# Designing a minibinder against a Bacteroidota peptidase C51 domain-containing protein

Target sequence: MNPAVGMGERIVGIANGYVGSIDYNLLSKKGDFLPGNTKCNKFVYDVLLQAGASPGLPNQPGRWGMPGPKPPIAAQWANANYNISGWVVVSSPMPGDVASFSGHVGIVSGNGLTISATLHNGVVRNDWGFRTGRTPVFRRFVGYSQYY

Starting minibinder: EDELIAALKGTNFDGMTEKQLQQFFDALIRFLIDNGYISDDDDDDDNYLLRLVVYYYKYYRRRLQ

The two are predicted to dock like this:
Amino acid sequence: MNPAVGMGERIVGIANGYVGSIDYNLLSKKGDFLPGNTKCNKFVYDVLLQAGASPGLPNQPGRWGMPGPKPPIAAQWANANYNISGWVVVSSPMPGDVASFSGHVGIVSGNGLTISATLHNGVVRNDWGFRTGRTPVFRRFVGYSQYY
Amino acid sequence: EDELIAALKGTNFDGMTEKQLQQFFDALIRFLIDNGYISDDDDDDDNYLLRLVVYYYKYYRRRLQ
Repeated sequence: MNPAVGMGERIVGIANGYVGSIDYNLLSKKGDFLPGNTKCNKFVYDVLLQAGASPGLPNQPGRWGMPGPKPPIAAQWANANYNISGWVVVSSPMPGDVASFSGHVGIVSGNGLTISATLHNGVVRNDWGFRTGRTPVFRRFVGYSQYY
Repeated sequence: EDELIAALKGTNFDGMTEKQLQQFFDALIRFLIDNGYISDDDDDDDNYLLRLVVYYYKYYRRRLQ
């Protein structure tokens, strides 16, 4: 791995590996996200977990014996006043940032593009997060607090 | 939207396999996206048609056991 590669580039690389996957479609099953559950937030969560940048969850991540998904929902990512541990709101997007509106969340890939899981067309790289008339909330990983 | 509700309630889902049910709802979702009634990349919980489709999909899937 090139030592100059940051977390943002790692996140984008992982997200790009999912382009074309239908595993996050509305009627697909992905882990505890069942057919009929929307999965844009699950996609983002899985990418970030694999990258080592897992977001803080309001109900604690990964609780044993608790059915169902714990990823922050798109509305939580999009609420600039809602804390997500390790992630800060930023004004200018960079590759690897999370872009969100209350109804959809994805990964900034660069060059005016995002990667996100759609309802029916799989994980796509397109201009979703940069379409005119709306500006998403962007968040960037800054690491976790150290004890002491 | 009244026509969608009537079609969902009036469609004979009895006797469908789970695969046939999923194929029907996949086609319905594709139709709604293709005609601009719902967005492929905006899964806002406030979209009435999306909520309706999801509700009836889950309802009939559960009845198939």

All structures and binding changes described here are computational predictions, not experimental observations.

## Round 1: Ile29→Leu + Asp41→Asn + Asp43→Asn + Asp44→Ser

What comes of neutralizing three aspartates in the binder's acidic loop and swapping an isoleucine in helix 2? Predicted binding is essentially unchanged. Neither the starting design nor this variant can be placed reliably on the target, so there are no contacts to compare. The starting design remains the baseline.

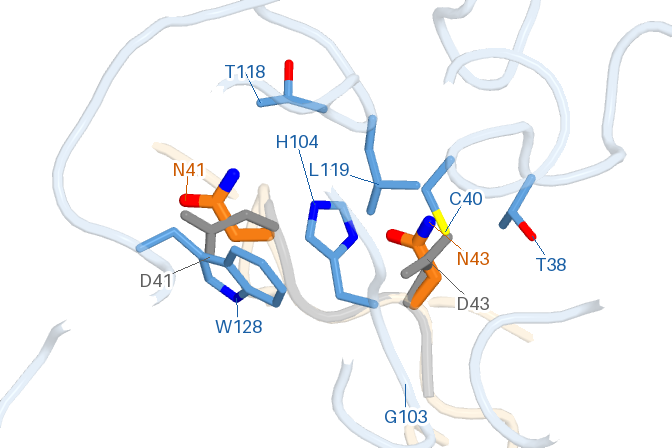
Asp43→Asn and Asp41→Asn near target Thr38, Gly103, His104 and Trp128, with old side chains in gray, new ones in orange and target residues in blue. These views use one predicted model apiece and draw its polar contacts as dashes; the text follows the consensus of the predictions, so the two can differ.

## Round 2: Gln22→Ile + Asp41→Gln

How does the binder fare with isoleucine in helix 2 and glutamine in the loop? The pair is predicted to strengthen binding and becomes the baseline.

A well-defined binding position now emerges. Binder Ile22 rests against target Pro35. Binder Gln41 lies against target His104, Thr118 and Trp128, hydrogen-bonds to Ser116 and Asn126, and makes backbone hydrogen bonds with His104 and Trp128. Its neutral amide can both donate and accept hydrogen bonds, which plausibly suits this site, although Ile22 may share the credit.

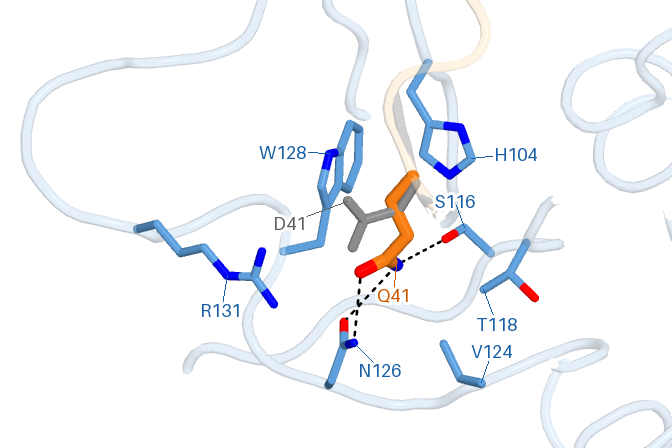
Asp41→Gln among target His104, Ser116, Thr118, Asn126 and Trp128.

## Round 3: Asp44→Ala + Val54→Gln + Tyr57→Arg

What follows from trimming a loop side chain and making helix 3 more polar? These mutations are predicted to impair binding severely, and the baseline stays.

The binder no longer has a reliable placement. Its Asp44 had hydrogen-bonded to target Ser102 and touched Gly103, its Val54 had met target Leu26 and Gly36, and its Tyr57 had covered target Leu27, Pro35 and Gly36. Glutamine and arginine probably suit that largely nonpolar patch poorly, though the alanine may also contribute.

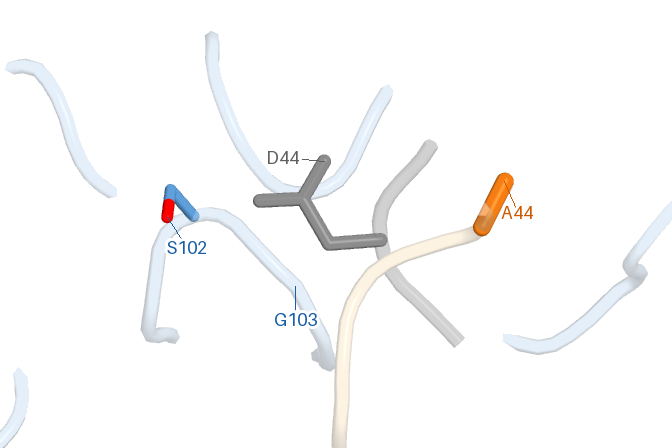
Asp44→Ala beside target Ser102 and Gly103, with the variant laid onto the earlier design's pose.

## Round 4: Arg30→Lys

Does it matter which basic residue sits at this helix 2 position? Lysine comes out ahead in the prediction and is carried forward.

Both side chains lean on target His120, while binder Ile29 loses its contact with that histidine. The gain belongs to this single mutation, but the contacts do not explain it.

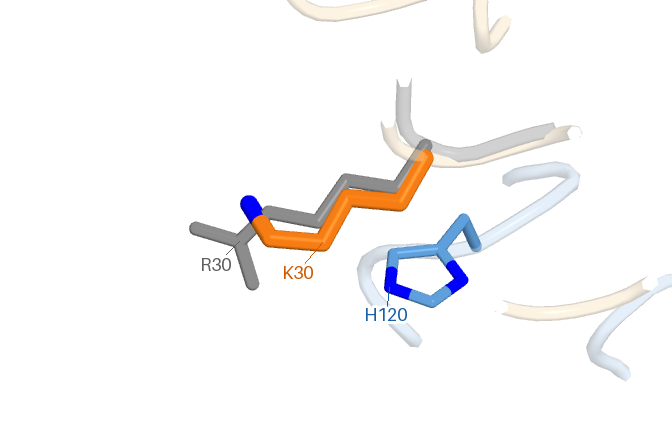
Arg30→Lys next to target His120.

## Round 5: Tyr48→Pro + Tyr57→Phe + Arg61→Tyr

What is the effect of a proline and two aromatic substitutions in helix 3? Predicted binding is improved, and all three join the baseline.

Binder Phe57 covers target Leu27, Pro35 and Gly36, as tyrosine did. Binder Tyr61 settles against target Pro35, which arginine only grazed, and binder Lys58 now reaches target Gly36. Position 48 has no lasting contact before or after. Aromatic rings stack well on proline, making Tyr61 a plausible contributor, though its effect is not isolated.

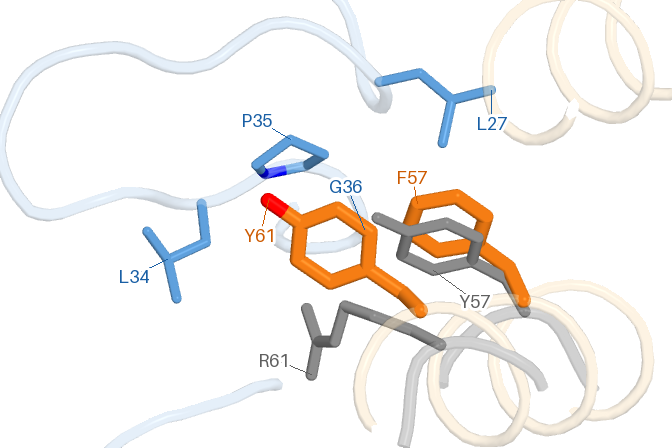
Tyr57→Phe and Arg61→Tyr near target Leu27, Leu34, Pro35 and Gly36.

## Round 6: Asp40→Asn + Asp44→Trp

How does the loop respond when an amide and a bulky ring replace two acids? The variant falls far behind in the prediction and is dropped.

Binder Asp40 had nestled against target Thr118 and Asn121, hydrogen-bonding to the Asn121 side chain and the backbone of Leu119 and His120. Asparagine retains only the bond to Asn121. A carboxylate is well suited to accepting bonds from backbone NH groups, so its loss is a likely cause. Binder Trp44 finds target Thr38, and binder Ile29 and Ile33 reach target His120, but binder Gln41 loses its bond to target Asn126.

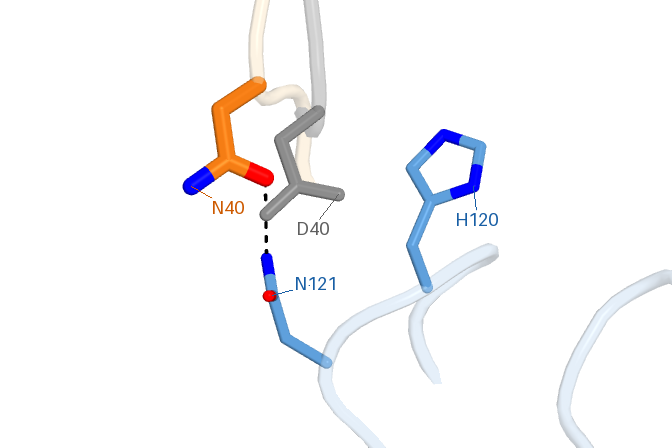
Asp40→Asn near target His120 and Asn121, with the old binder laid onto the new pose.

## Round 7: Asp42→Trp + Phe57→Tyr

What happens with tryptophan in the loop and a hydroxyl on the helix 3 ring? Together they are predicted to weaken binding sharply, so neither is kept.

Binder Asp42 only skimmed target Gly103, His104 and Trp128, whereas tryptophan lies against target Leu119. Binder Asp45 gains a backbone hydrogen bond with target Ser102. Tyr57 keeps phenylalanine's partners, but binder Lys58 and Tyr61 lose target Gly36 and Pro35. Either mutation might have shifted helix 3.

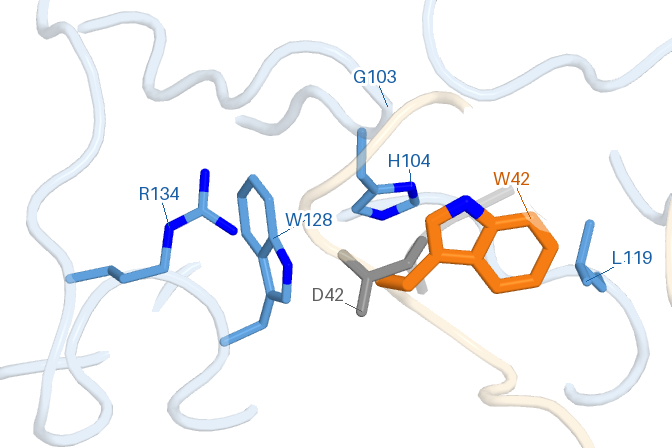
Asp42→Trp near target Gly103, His104, Leu119 and Trp128.

## Round 8: Gly15→Ala + Leu49→Tyr

What do an alanine ahead of helix 2 and a tyrosine in helix 3 do? They are predicted to boost binding and enter the baseline.

Neither position holds a persistent contact with the target, before or after. Elsewhere, binder Ile29 gains target Leu27 and His120, while binder Asp26 lets go of target Leu27. The benefit may be indirect, through how the binder's helices sit together.

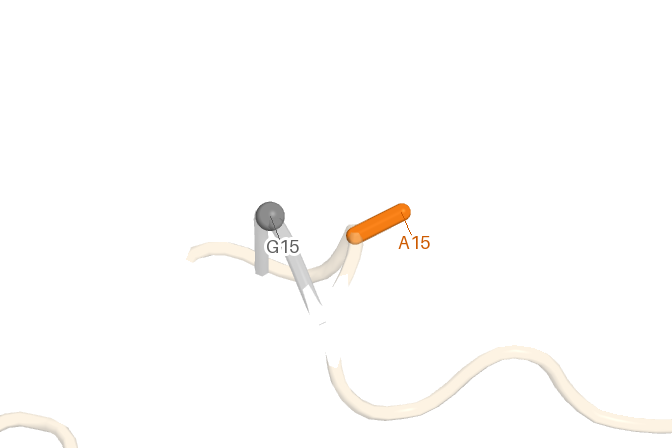
Gly15→Ala, with no target residue close enough to be drawn.

## Round 9: Ser39→Lys + Asp43→Leu + Val54→Glu + Tyr61→Leu

What results from making the loop less acidic while adding an acid and removing a ring in helix 3? Predicted binding is greatly reduced, and the baseline holds.

Binder Glu54 loses valine's contact with target Leu26, and binder Leu61 loses tyrosine's contact with target Pro35. Binder Leu43 preserves the backbone bond to target Gly103 and touches Thr38 and Leu119, while position 39 remains marginal. Binder Ile29, Gln41 and Leu50 also shed interactions, and gains at binder Ile22, Asp40 and Asp42 do not compensate. As in round 3, a polar residue at 54 is one suspect among several.

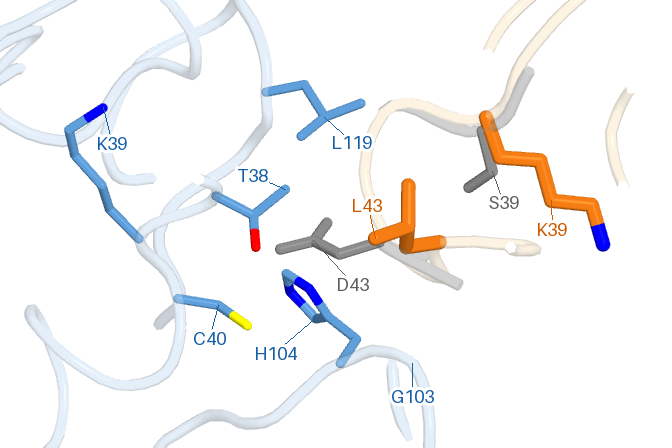
Asp43→Leu and Ser39→Lys near target Thr38, Cys40, Gly103 and Leu119.

## Round 10: Asp26→Lys + Val54→Ile

How do a charge reversal in helix 2 and an extra carbon in helix 3 play out? Predicted binding is about level, leaving the baseline as it is.

Binder Lys26 gives up aspartate's hydrogen bonds with target His120 and lies against target Leu27 instead. Binder Ile54 meets target Leu26 just as valine did. Both mutations could be neutral, or their effects could cancel.

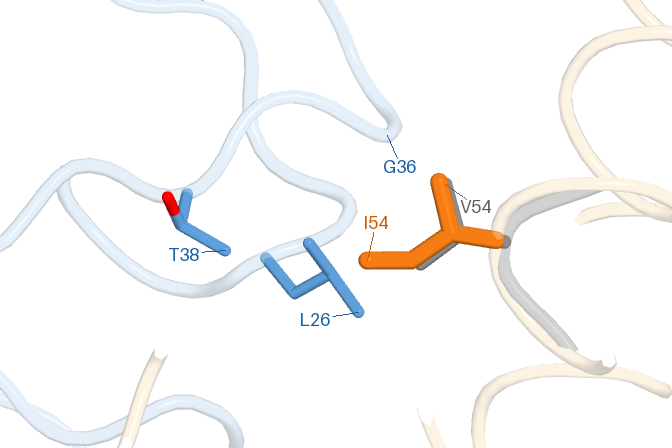
Val54→Ile near target Leu26, Gly36 and Thr38.

## Round 11: Asp26→Val + Asp43→Val + Asp44→Leu

What if three binder aspartates, in helix 2 and the loop, become hydrophobic? The change is predicted to diminish binding and is set aside.

Binder Val26 trades hydrogen bonds with target His120 for contact with Leu27. Binder Val43 still touches target Gly103 but loses the backbone bond to it and the contact with Thr38, while binder Leu44 has no regular partner. Binder Ile29 and Gln41 also lose interactions, though Ile33 and Asp40 gain some. Since round 10 tolerates losing Asp26, the loop mutations may be the costlier ones.

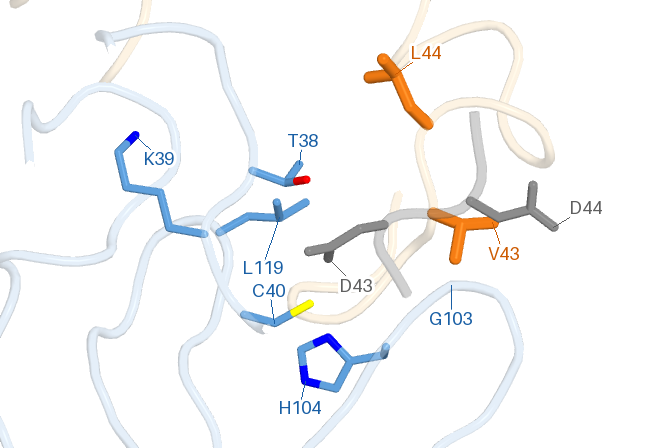
Asp43→Val and Asp44→Leu near target Thr38, Cys40, Gly103 and His104.

## Round 12: Asp40→Glu + Phe57→Tyr + Lys58→Arg

How do three conservative swaps across the loop and helix 3 fare? They are predicted to impair binding heavily, and none is adopted.

Binder Glu40 keeps aspartate's hydrogen bonds and adds others, including one to target Thr118. Tyr57 retains the same partners. Binder Arg58 abandons lysine's contact with target Gly36 and bond to Asn37, moving to Trp64. These contacts do not readily explain so large a drop. Tyr57 also features in round 7, which casts suspicion on its hydroxyl without isolating it.

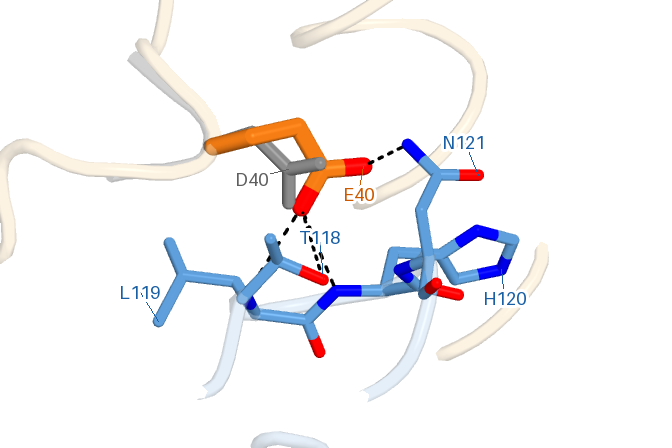
Asp40→Glu beside target Thr118, Leu119, His120 and Asn121.

## Round 13: Phe25→Ile + Ile38→Met

What comes of reshaping hydrophobic side chains in helix 2 and the loop? This variant comes out behind in the prediction, so the baseline is retained.

Binder Ile25 meets target Leu27 more fully than phenylalanine did, and binder Asp26 touches it too. Binder Met38, like isoleucine, only brushes target Leu119. The interface offers no clear reason for the loss; perhaps the original residues support the binder's own core.

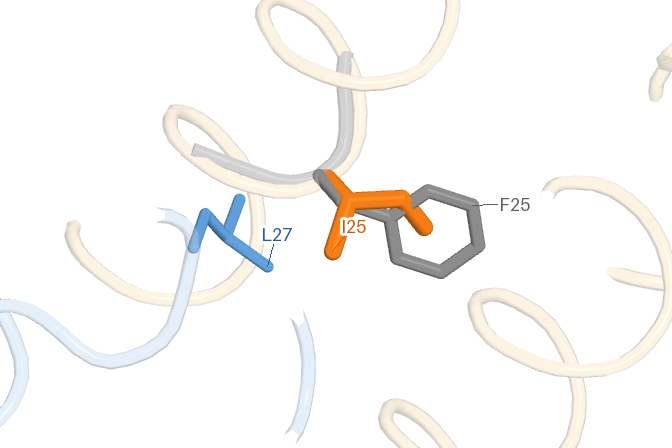
Phe25→Ile next to target Leu27.

## Round 14: Asp2→Ser + Lys19→Glu + Ser39→Asp + Val54→Ile

What is the effect of mutating all three helices and the loop, with a net gain in negative charge? The set is predicted to improve binding and becomes the baseline.

Binder positions 2 and 19 stay clear of the interface, and position 39 still just skims target Leu119. Binder Ile54 maintains contact with target Leu26. Binder Ile33 gains target His120, while binder Ile29 loses target Leu26 and binder Gln41 loses its backbone bond with target Trp128. No mutation stands out as the cause, and Ile54 brought no net gain alongside Lys26 in round 10.

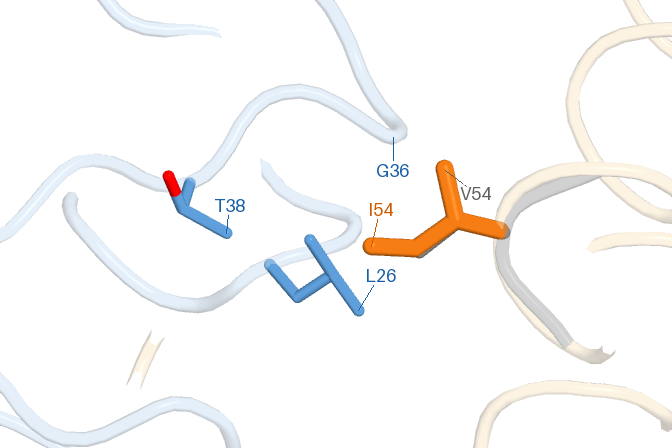
Val54→Ile beside target Leu26, Gly36 and Thr38.

## Round 15: Ile29→Leu + Asp46→Ser

What happens when a helix 2 side chain branches differently and the loop sheds an acid? Predicted binding is virtually unchanged, and the baseline stands.

Binder Leu29 keeps target His120 but exchanges Leu27 for Leu26 and Leu119, while binder Ile33 slips off His120. Position 46 has no stable partner either way. This largely hydrophobic patch seems to accept either isomer.

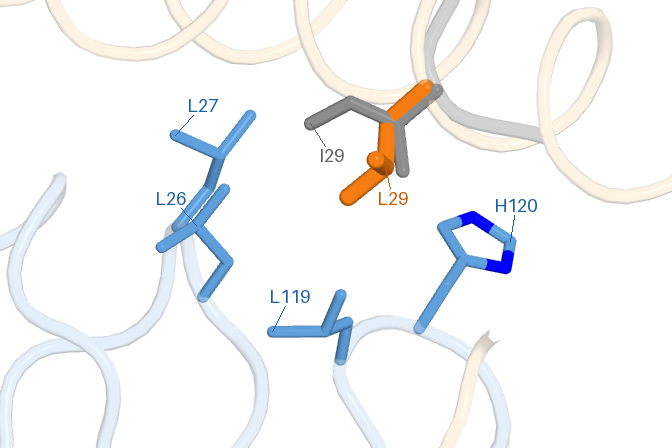
Ile29→Leu among target Leu26, Leu27, Leu119 and His120.

## Round 16: Gln41→Asn + Asp43→His

How does the loop fare with a shorter amide and a histidine? Predicted binding is reduced, and the pair is discarded.

Binder Asn41 still hydrogen-bonds to target Ser116 and Asn126 and touches Trp128, but loses glutamine's contact with His104 and Thr118. Binder His43 now lies against those two and keeps the backbone bond to target Gly103, yet lacks aspartate's hydrogen bond to His104. Binder Asp26 also loses a backbone bond with target His120. Glutamine's extra carbon may fill the site better, though either mutation could be responsible.

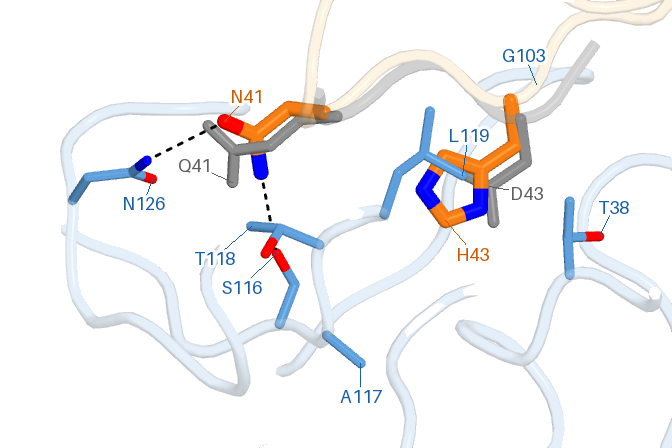
Asp43→His and Gln41→Asn near target Thr38, Gly103, Ser116, Thr118 and Asn126.

## Round 17: Glu1→Met + Asp45→Glu

What follows from changing the binder's first residue and lengthening a loop acid? The two are predicted to strengthen binding and are carried forward.

Neither position engages the target consistently, before or after. Binder Asp43 gains a contact with target Leu119, which could reflect a small adjustment of the loop, but the cause remains unclear.

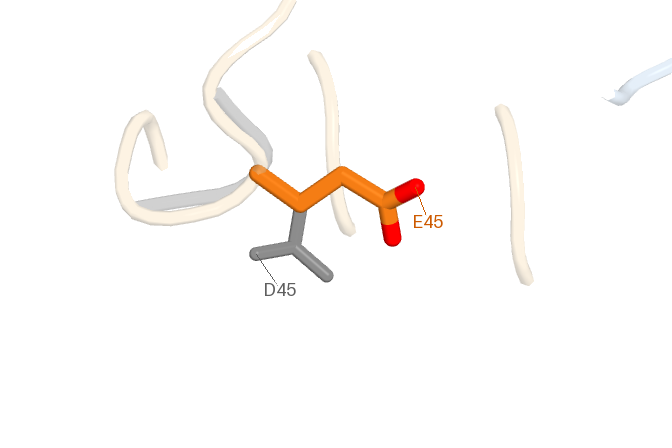
Asp45→Glu, with no target residue near enough to be shown.

## Round 18: Asp26→Tyr + Ile54→Tyr

What do tyrosines in helices 2 and 3 do? They are predicted to diminish binding substantially, so the baseline is kept.

Binder Tyr26 replaces hydrogen bonds to target His120 with contacts to Leu27 and His120 and a bond to Ser28. Binder Tyr54 reaches target Thr38 as well as Leu26. Meanwhile, binder Asp43 gains a bond to target Thr38 but loses Cys40, Leu119 and its bond to His104. The bulky rings may push the loop out of position.

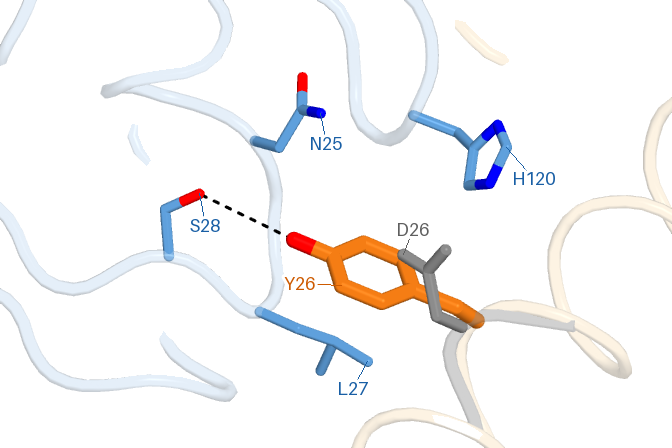
Asp26→Tyr near target Asn25, Leu27, Ser28 and His120.

## Round 19: Ile22→Leu + Ile29→Ala + Gln41→Lys + Leu50→Ile

What results from altering three aliphatic helix residues and placing a positive charge in the loop? The variant comes out far behind in the prediction and is not kept.

Binder Lys41 still lies against target His104, Thr118 and Trp128 but forms none of glutamine's hydrogen bonds. Binder Ala29 no longer reaches target Leu27 or His120, and binder Leu22 and Ile50 make only glancing contact with target Leu27 and Leu119, respectively. Binder Asp43 also loses its bond to target His104, despite new bonds from the loop to the target's backbone. Lost hydrogen bonds and looser hydrophobic contact probably both contribute.

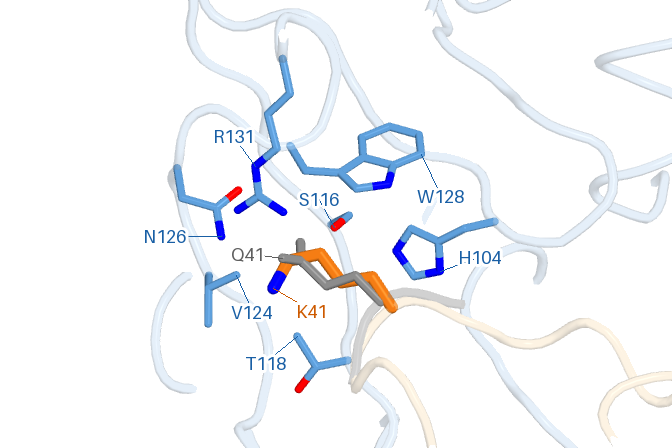
Gln41→Lys among target His104, Ser116, Thr118, Asn126 and Trp128.

## What this target wants from a binder

The best design is the baseline from round 17, which combines the mutations of rounds 2, 4, 5, 8, 14 and 17. It is predicted to bind far better than the starting design, with a confidently modelled interface.

Final minibinder: MSELIAALKGTNFDAMTEEQLIQFFDALIKFLIDNGYIDDQDDDEDNPYLRLVIYYFKYYYRRLQ

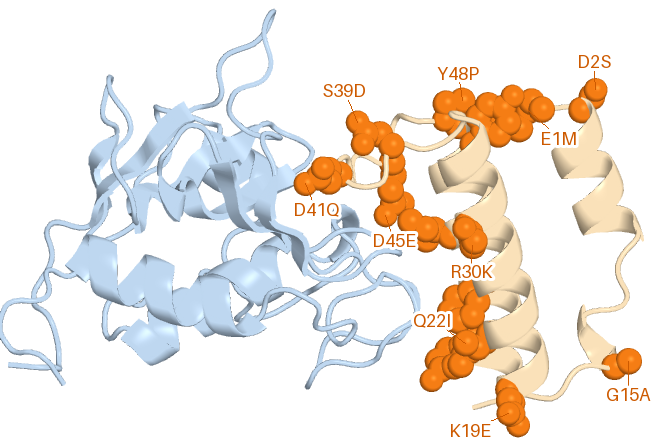
The final complex, with the target in pale blue, the binder in pale orange and side chains that differ from the start as orange spheres.

In the binder's loop, the predictions favor precisely sized polar residues. Asp40 offers a short carboxylate to the backbone of target Leu119 and His120 and to Asn121. Gln41 extends a neutral amide past target His104, Thr118 and Trp128 to Ser116 and Asn126. Asp43 hydrogen-bonds to target His104 and the Gly103 backbone.

On the helices, they mostly favor nonpolar side chains. Binder Ile22 meets target Leu27, and isoleucine or leucine serves at position 29. Target His120 is flanked by binder Ile29, Ile33, Asp26 and Lys30, with lysine preferred over arginine. Binder Leu50 meets target Leu119, and valine or isoleucine at position 54 suits target Leu26. Binder Phe57, Lys58 and Tyr61 together cover target Leu27, Pro35 and Gly36.

The predictions argue against replacing binder residues 40, 41 or 43, putting tryptophan in the loop, shrinking position 29 to alanine, making position 54 polar or bulky, and giving up phenylalanine at 57. These cautions come from combined mutations, so individual blame is uncertain. Extra contacts alone do not ensure better predicted binding, and positions away from the interface can matter too.